Mutating a nanobody against a Mesorhizobium DUF309 protein

The target is a DUF309 domain-containing protein from an unclassified Mesorhizobium, possibly a single domain of it. All structures and binding outcomes here come from computation, and none has been measured.

Target sequence: MTVAVGEALGSDVFLWGIDLFNHGYYWEAHEAWEPLWQAAKQSAQHRLFFKGLILLAAAGVKIREGKRVAAARHATRAAGLFRQVVRVPGGLFEKALGMTPAALAEHAQAIVAYPVVLREPKPAQPEPVFDFILAPVSESV

Starting nanobody: QVQLVESGGGLVQAGGSLRLSCAASGFTFSRQLMAWYRQAPGKEREWVAAINRTGSYTKYADSVKGRFTISRDNAKNTVYLQMNSLKPEDTAVYYCYVLKKKGYWGQGTQVTVSA

A model of the two together, with the target as the first chain:
């Protein structure tokens, strides 16, 4: 994956990660975003943002595995990183999520306050465990 | 008024091939991941394949990997599933799927693979 940091949030790989996350493919979303995080060495804000998403995906993995403490730990870390993402001109991170990073931090923190009901994995279908979706703002038709 | 209409199902002998199509309307097709699911009699609906908005990324269930190919034509608002080396275990109703704020399903198309 060779995507410049300034183009990362519109890239196919970023949006693939969003689609995977929304469909419950948390390990795969983590894998899709990892190279973007590694490539963002020169942008502290992008590193916070991508690492937060990676940790939120890891929380999803742990919820699917029935590991409440690990899930809460990852979600708490993700929330902390998202709260450090500052607002920038043009709403770059807000447009990438369809919500503010602060709002996403609140969703992540809710996992800690209200433990997610453990789900038996179904071999036939991945199942989302979060009650929200990430909806990047796209250009009109 | 999202609409997904599958076609291309039918009866085929084991080892044969079929190509399913899903015509989509009521949303911006070129901005959405599309997926195929299937449901065999007496079983829960299971995911089969997914394709990202540009077609540059695909993912397959292990049971169909190497035999099925998902593709899309954004100019025609259509997603396809090419099914090769079909097995009786592939017998199912096949559904096209899109997730916006909620999941939307087509009516399905029957695929029957005889021994």
């Amino acid at each position: 994956m060779t995507v410049a940091v300034g183009e990362a949030l519109g890239s196919d790989v970023f949006l693939w990660g969003i689609d995977l996350f929304n469909h419950g493919y948390y390990w795969e979303a983590h894998e899709a975003w990892e190279p973007l995080w590694q490539a963002a060495k020169q942008s502290a804000q992008h590193r916070l943002f991508f690492k937060g998403l990676i940790l939120l995906a890891a929380a999803g993995v742990k919820i699917r595995e029935g590991k409440r403490v690990a899930a809460a730990r990852h979600a708490t870390r993700a929330a902390g990183l998202f709260r450090q993402v500052v607002r920038v001109p043009g709403g770059l991170f807000e447009k990438a999520l369809g919500m503010t990073p602060a709002a996403l931090a609140e969703h992540a923190q809710a996992i800690v306050a209200y433990p997610v009901v453990l789900r038996e994995p179904k071999p036939a279908q991945p199942e989302p465990v979060f009650d929200f979706i990430l909806a990047p703002v796209s250009e009109s038709v | 008024q999202v609409q997904l209409v599958e076609s291309g199902g039918g009866l085929v002998q084991a080892g044969g091939s079929l190509r399913l199509s899903c015509a989509a309307s009521g949303f911006t097709f070129s901005r959405q991941l599309m997926a195929w699911y299937r449901q065999a009699p007496g079983k829960e609906r299971e995911w089969v394949a997914a394709i990202n908005r540009t077609g540059s990324y695909t993912k397959y269930a292990d049971s169909v990997k190497g035999r099925f190919t998902i593709s899309r034509d954004n100019a025609k608002n259509t997603v396809y599933l090419q099914m090769n080396s079909l097995k009786p275990e592939d017998t199912a109703v096949y559904y096209c799927y899109v997730l916006k704020k909620k999941g939307y399903w087509g009516q399905g198309t029957q695929v029957t693979v005889s021994a």

Residues are numbered sequentially along each chain, not by an antibody scheme. The starting design sets CDR2 against a helical face of the target. Binder T54 and S56 hydrogen-bond to target D12, N52 and Y57 lie against target W16, and R53 and K59 form salt bridges with target D19 and E28. In CDR1, L33 meets target W16, D19 and H23, while R31 reaches target S138 and E139. L99 in CDR3 rests on target N22 and H23. From the framework, W47 contacts target Y25 and P126, and E44 pairs with target K122.

Each candidate is made from the incumbent, the best design so far, and compared with it. All mutations are in the binder.

With R53T, predicted affinity is far lower. The arginine lies along target L15 and forms a salt bridge with target D19, whereas the threonine variant cannot be placed reliably. Threonine is short and uncharged, so the likely cost is both the reach and the ion pair. R53 stays.

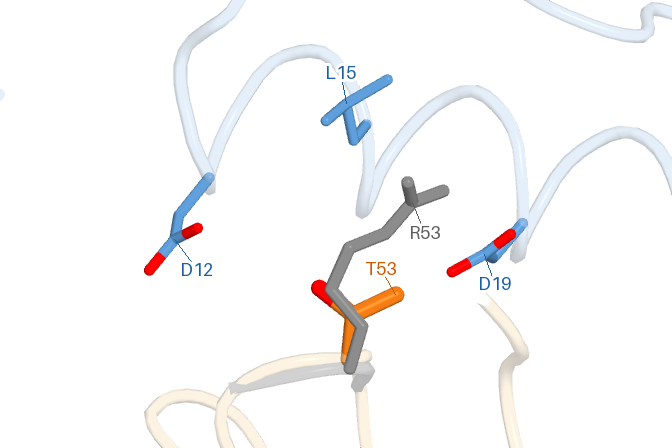
R53T laid onto the earlier design's pose near target D12, L15 and D19, with the old side chain gray, the new one orange and target residues blue. Here and below, any dashes link polar atoms that lie close in one sampled model; the description keeps to bonds found in a majority of the models.

R53V+T54Y+Y97N is computed to be strongly unfavorable, and its binding mode is uncertain. It removes the arginine that pairs with target D19, puts a large ring where T54 bonds to target D12, and replaces a tyrosine that grazes target H23. Losing R53 could be explanation enough, though the effects are not separated. The starting design remains the incumbent.

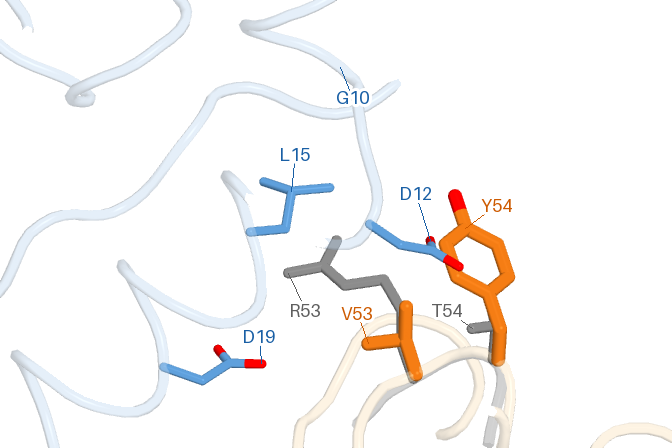
R53V and T54Y laid onto the earlier design's pose, with target G10, D12, L15 and D19.

Y57N is predicted to diminish binding sharply. The tyrosine covers target D12, V13 and W16, and with asparagine no dependable complex emerges. A short polar amide is probably a poor cover for the valine and tryptophan surfaces. Y57 is kept.

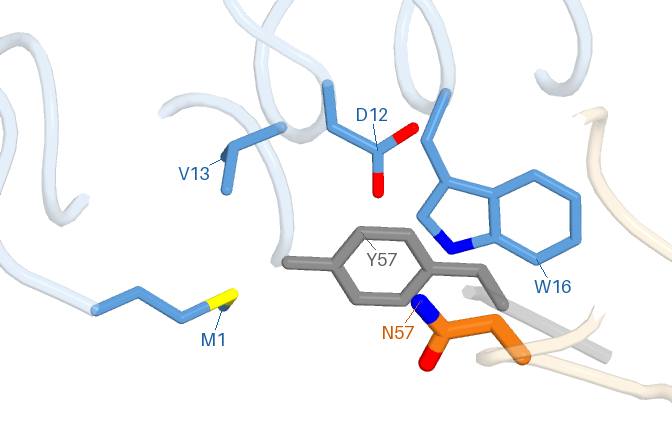
Y57N beside target M1, D12, V13 and W16.

M34I is predicted to boost binding. Neither methionine nor isoleucine at this CDR1 position touches the target consistently, so contacts do not explain the gain. This side chain usually points into a nanobody's core, and an effect on how the loop is supported is possible. The candidate becomes the incumbent.

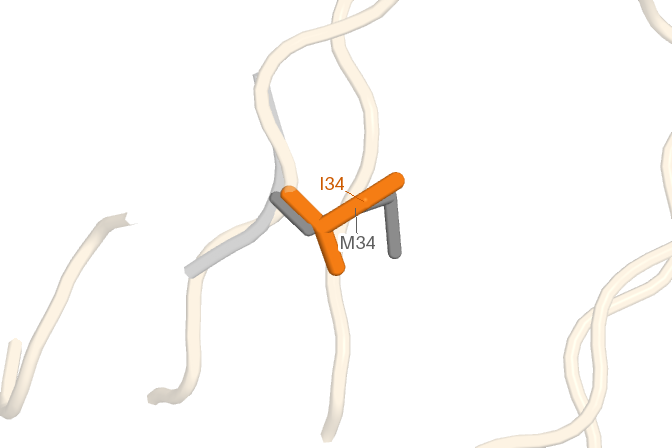
M34I, with no target residue close enough to be drawn.

For R31N+Q32R+T54S, predicted affinity is much higher. R31 hydrogen-bonds to the backbone of target S138 in the incumbent, while N31 only skims S138 and E139. Next door, a faint glutamine contact becomes a salt bridge from R32 to target E139. S54 hydrogen-bonds to target D12, which T54 hardly reaches in the incumbent. Moving the positive charge one position along and restoring the hydroxyl contact both suit these acidic partners, but neither can be credited alone. All three mutations are carried forward.

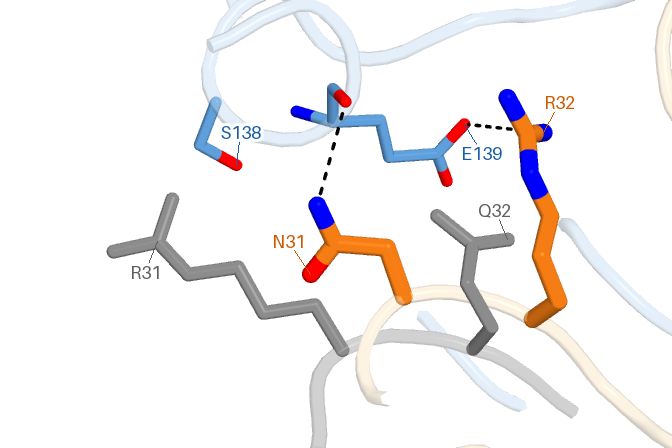
R31N and Q32R with target S138 and E139.

L33M+Y57K leaves predicted affinity about the same. Methionine keeps leucine's contacts with target W16, D19 and H23 and extends to Y25. Lysine gives up target D12 and V13 but still lies against W16, perhaps through its long aliphatic stem, which asparagine lacks. A gain and a loss may be cancelling, or both may be small. The incumbent is unchanged.

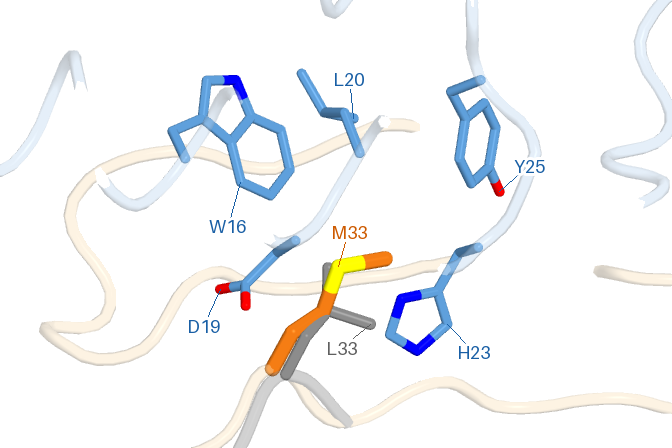
L33M among target W16, D19, L20, H23 and Y25.

L33M+Y57I+K100I is computed to be roughly neutral. Here M33 meets the same target residues as leucine, I57 holds target D12 and W16 but not V13, and position 100 only brushes target I133 before and after. Binder T28 and R32 gain hydrogen bonds to target S140, while binder W47 leaves target P126 and K59 leaves target Y25. Position 57 appears able to do without a ring, at least alongside M33. The mutations are not adopted.

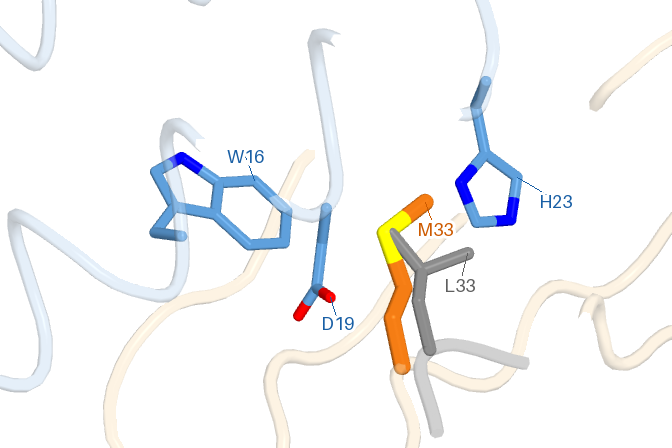
L33M with target W16, D19 and H23.

N52Q+R53G+K100S is predicted to diminish binding greatly, leaving the nanobody without a clear placement. In the incumbent, R53 now forms salt bridges with both target D19 and E139, and glycine can supply neither. The candidate also lengthens the side chain against target W16 and shortens the one near target I133. The missing arginine is the likeliest cause, and the incumbent stands.

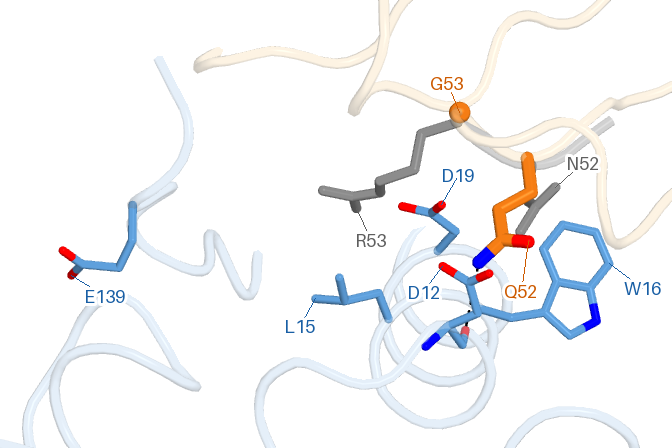
N52Q and R53G near target D12, L15, W16, D19 and E139.

With L33Y+N52S+T58I, predicted affinity hardly moves. Tyrosine takes over leucine's contacts with target W16, D19 and H23, serine meets W16 as asparagine does, and position 58 remains at the fringe of W16. There seems to be room for a ring at position 33 in this combination, but no net benefit, so none of the three is kept.

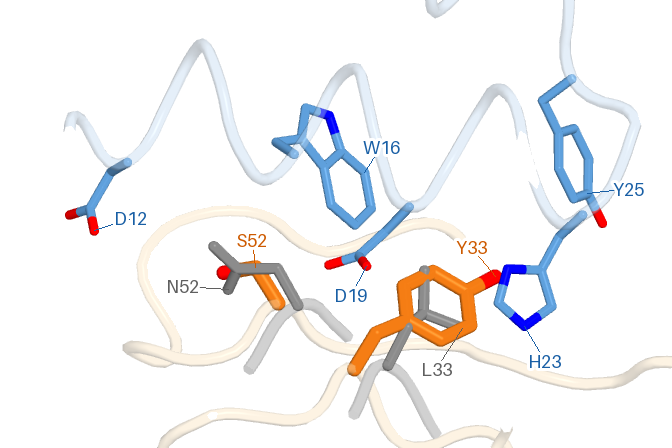
L33Y and N52S with target D12, W16, D19, H23 and Y25.

R32K+I51V+R53L is computed to be highly unfavorable, and no trustworthy arrangement is found. Leucine might still cover target L15, but it cannot replace the salt bridges from R53 to target D19 and E139. The other mutations exchange the arginine at 32, also paired with E139, for lysine and trim a residue that scarcely meets target W16. The result fits a need for R53 without isolating it. The incumbent holds.

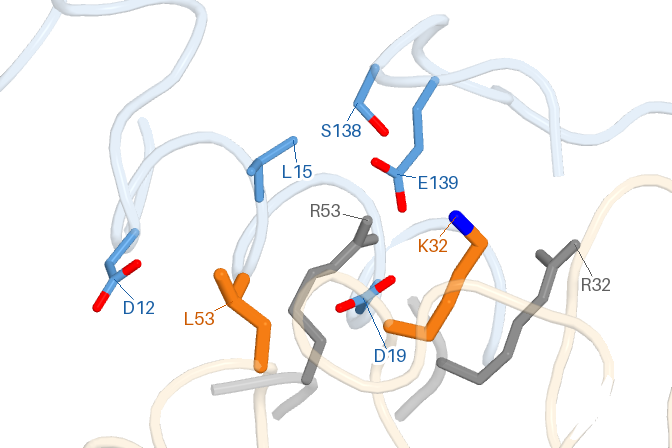
R53L and R32K near target D12, L15, D19, S138 and E139.

For L33M+N52S, predicted affinity is higher. M33 adds target Y25 to the contacts with W16, D19 and H23, and S52 stays against W16, although binder K59 moves off that tryptophan. A flexible methionine may fit this aromatic patch better with a smaller neighbor at 52. Each mutation has already appeared in a neutral combination and neither is tested alone, so the gain belongs to the pair. This is the new incumbent.

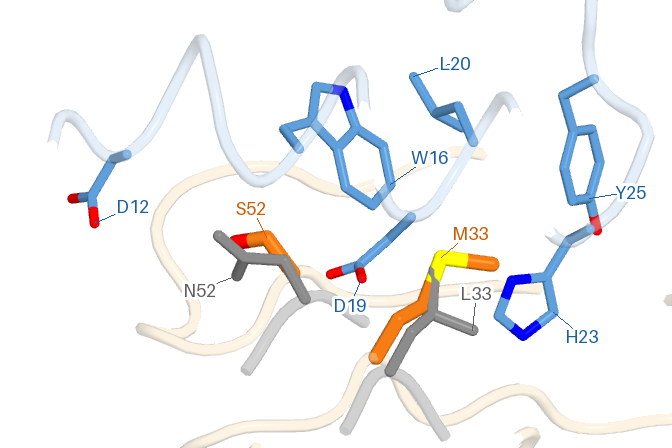
L33M and N52S with target D12, W16, D19, L20, H23 and Y25.

L99W is predicted to diminish binding substantially. Leucine sits against target N22 and H23, while tryptophan keeps only H23. The losses spread further: binder M33 leaves target Y25, and the salt bridges from binder E44 to target K122 and from binder K59 to target E28 disappear. This suggests that the indole is too bulky for the spot and shifts the whole nanobody. L99 stays.

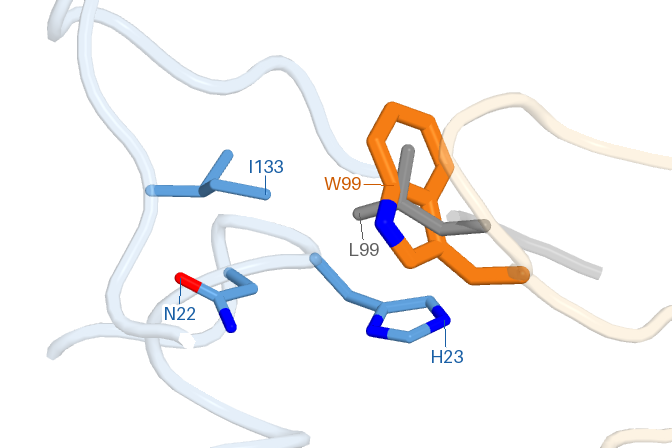
L99W beside target N22, H23 and I133.

S52V+S54H+S56Y gives a far lower predicted affinity and an unresolved binding mode. In the incumbent, S52 touches target W16, and S54 and S56 both hydrogen-bond to target D12. Replacing all three with larger side chains plausibly crowds this part of CDR2 while removing the hydroxyls placed around the aspartate. The serines are retained.

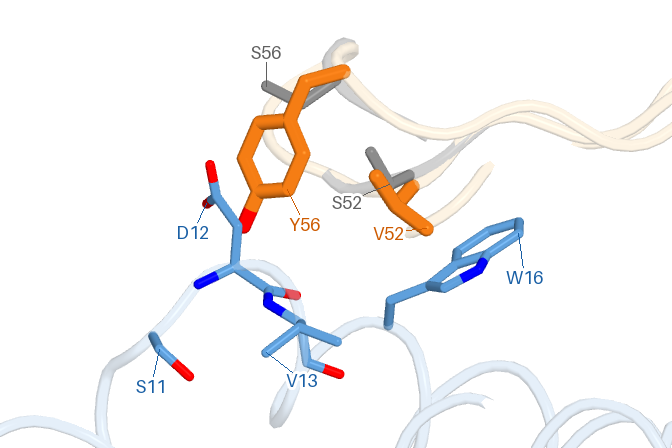
S52V and S56Y laid onto the earlier design's pose, with target S11, D12, V13 and W16.

R53L+S54H+Y57F is computed to be very unfavorable, with no reliable placement on the target. It removes the R53 salt bridges to target D19 and E139 and the serine that bonds to target D12. Phenylalanine preserves the ring that covers target D12, V13 and W16, so it is chemically the mildest change, but its own effect cannot be read here. The incumbent is unaffected.

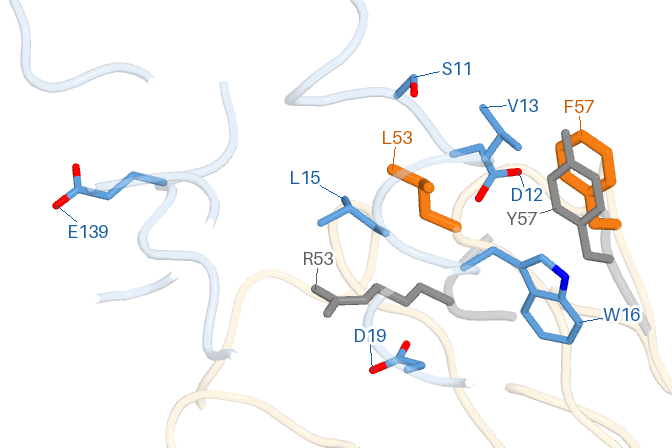
R53L and Y57F near target S11, D12, V13, L15, W16, D19 and E139.

S56G makes little difference to predicted affinity. The hydrogen bond to target D12 gives way to a glancing contact, and binder K59 returns to target W16. That bond appears dispensable, perhaps because binder S54 also serves D12 or because the regained contact compensates. With no gain, S56 is kept.

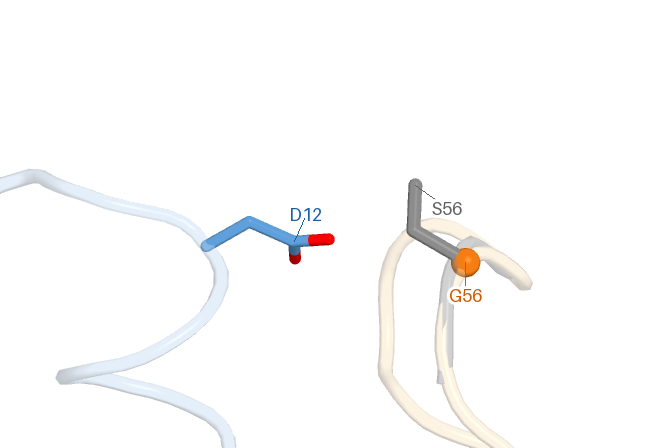
S56G next to target D12.

With I51Y+Y97F, predicted affinity is much lower. Position 51 loses its marginal contact with target W16, and F97 meets target H23 just as tyrosine does. Elsewhere, binder S54 and K59 settle against target D12 and W16, while M33 loses target Y25 and W47 loses target P126. These shifts do not clearly explain so large a drop. A bulky tyrosine at the usually inward-facing position 51 may distort CDR2, but the missing hydroxyl at 97 could also matter. Both mutations are dropped.

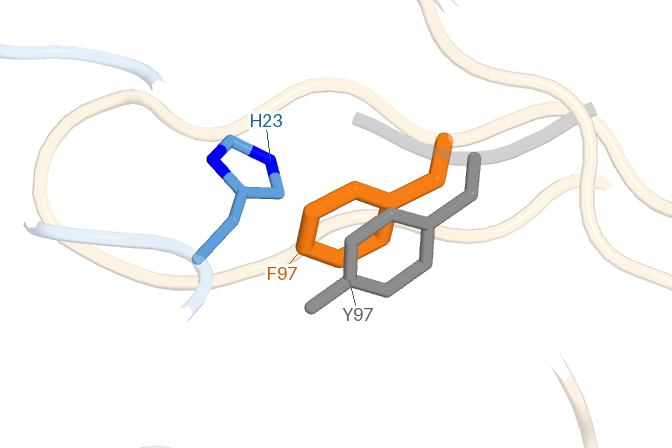
Y97F against target H23.

S52D+R53K is predicted to diminish binding severely, and the complex is too uncertain to assign contacts. Aspartate puts a negative charge against target W16, on a face that already carries D12 and D19. Lysine keeps the positive charge at 53 but lacks the broad guanidinium group with which arginine engages target D19 and E139. Either change could be responsible, and neither is carried forward.

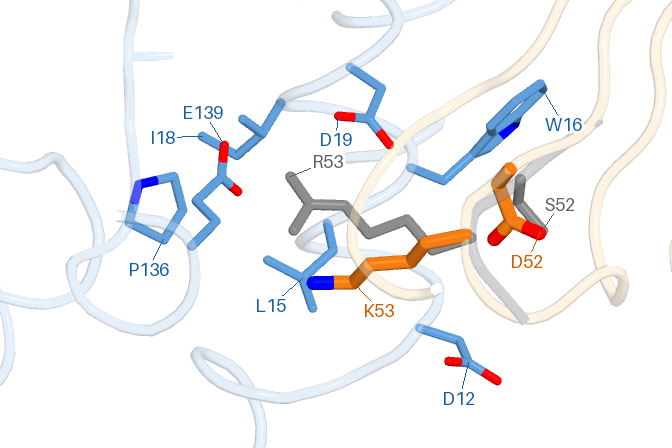
R53K and S52D laid onto the earlier design's pose, with target D12, L15, W16, I18, D19, P136 and E139.

M33F+Y57I is computed to be markedly unfavorable. F33 keeps target W16, D19 and H23 but loses Y25, while I57 meets target D12, V13 and W16 as the tyrosine does. Binder K59 gains target W16, but binder W47 loses its hydrogen bond to target Y25 and its contact with both Y25 and P126. Since Y33 and I57 each appear in earlier neutral candidates, the trouble may lie in this particular combination, which seems to loosen the framework's hold. The incumbent stays.

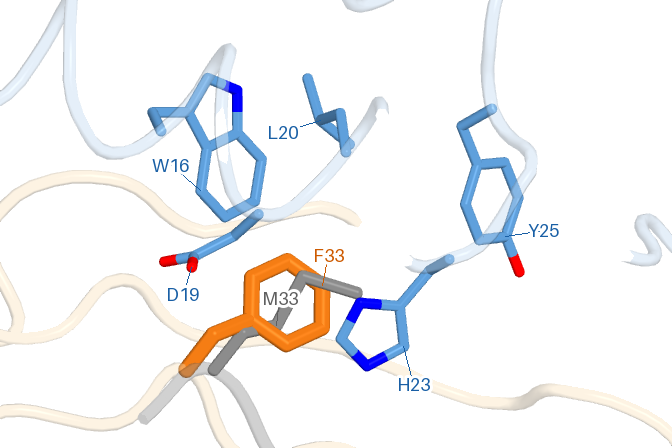
M33F among target W16, D19, L20, H23 and Y25.

The best design overall carries R31N+Q32R+L33M+M34I+N52S+T54S. Its predicted affinity is far higher than that of the starting nanobody, and its interface is modelled with confidence.

Final sequence: QVQLVESGGGLVQAGGSLRLSCAASGFTFSNRMIAWYRQAPGKEREWVAAISRSGSYTKYADSVKGRFTISRDNAKNTVYLQMNSLKPEDTAVYYCYVLKKKGYWGQGTQVTVSA

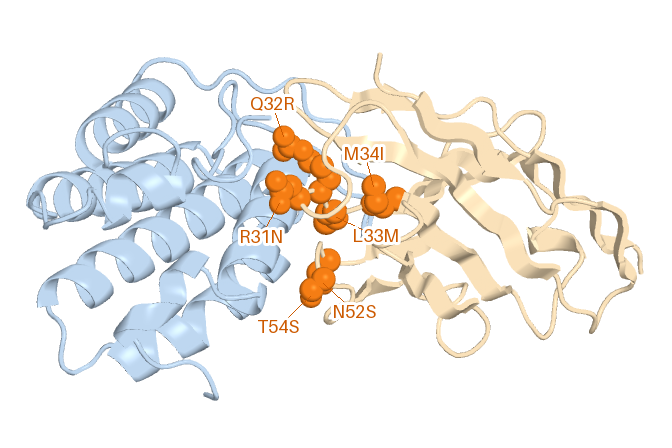
The whole final complex, with the target pale blue, the binder pale orange and side chains that differ from the start as orange spheres.

The predictions favor a binder that answers this target's acidic residues with well-placed arginines and small hydroxyl groups. R53 lies along target L15 and pairs with D19 and E139, and every candidate replacing it fares far worse, although only threonine is tested alone. R32, introduced with N31 and S54, also pairs with target E139. Serines at 54 and 56 bond to target D12, with glycine tolerated at 56.

Around target W16, H23 and Y25, the favored arrangement is flexible M33 together with small S52, supported by I34 away from the interface. Position 57 seems to need enough nonpolar surface to cover W16: tyrosine serves, and lysine or isoleucine is tolerated in some combinations. A moderately sized leucine at 99 suits target N22 and H23. The modelled interface also relies on binder W47 against target Y25 and P126, E44 with target K122, and K59 with target E28, though none of these is mutated.

The predictions argue against removing R53, placing asparagine at 57 or placing tryptophan at 99. On the weaker evidence of combined mutations, they also disfavor bulky residues at 51, 54 and 56, aspartate at 52 together with lysine at 53, and phenylalanine at 33 together with isoleucine at 57.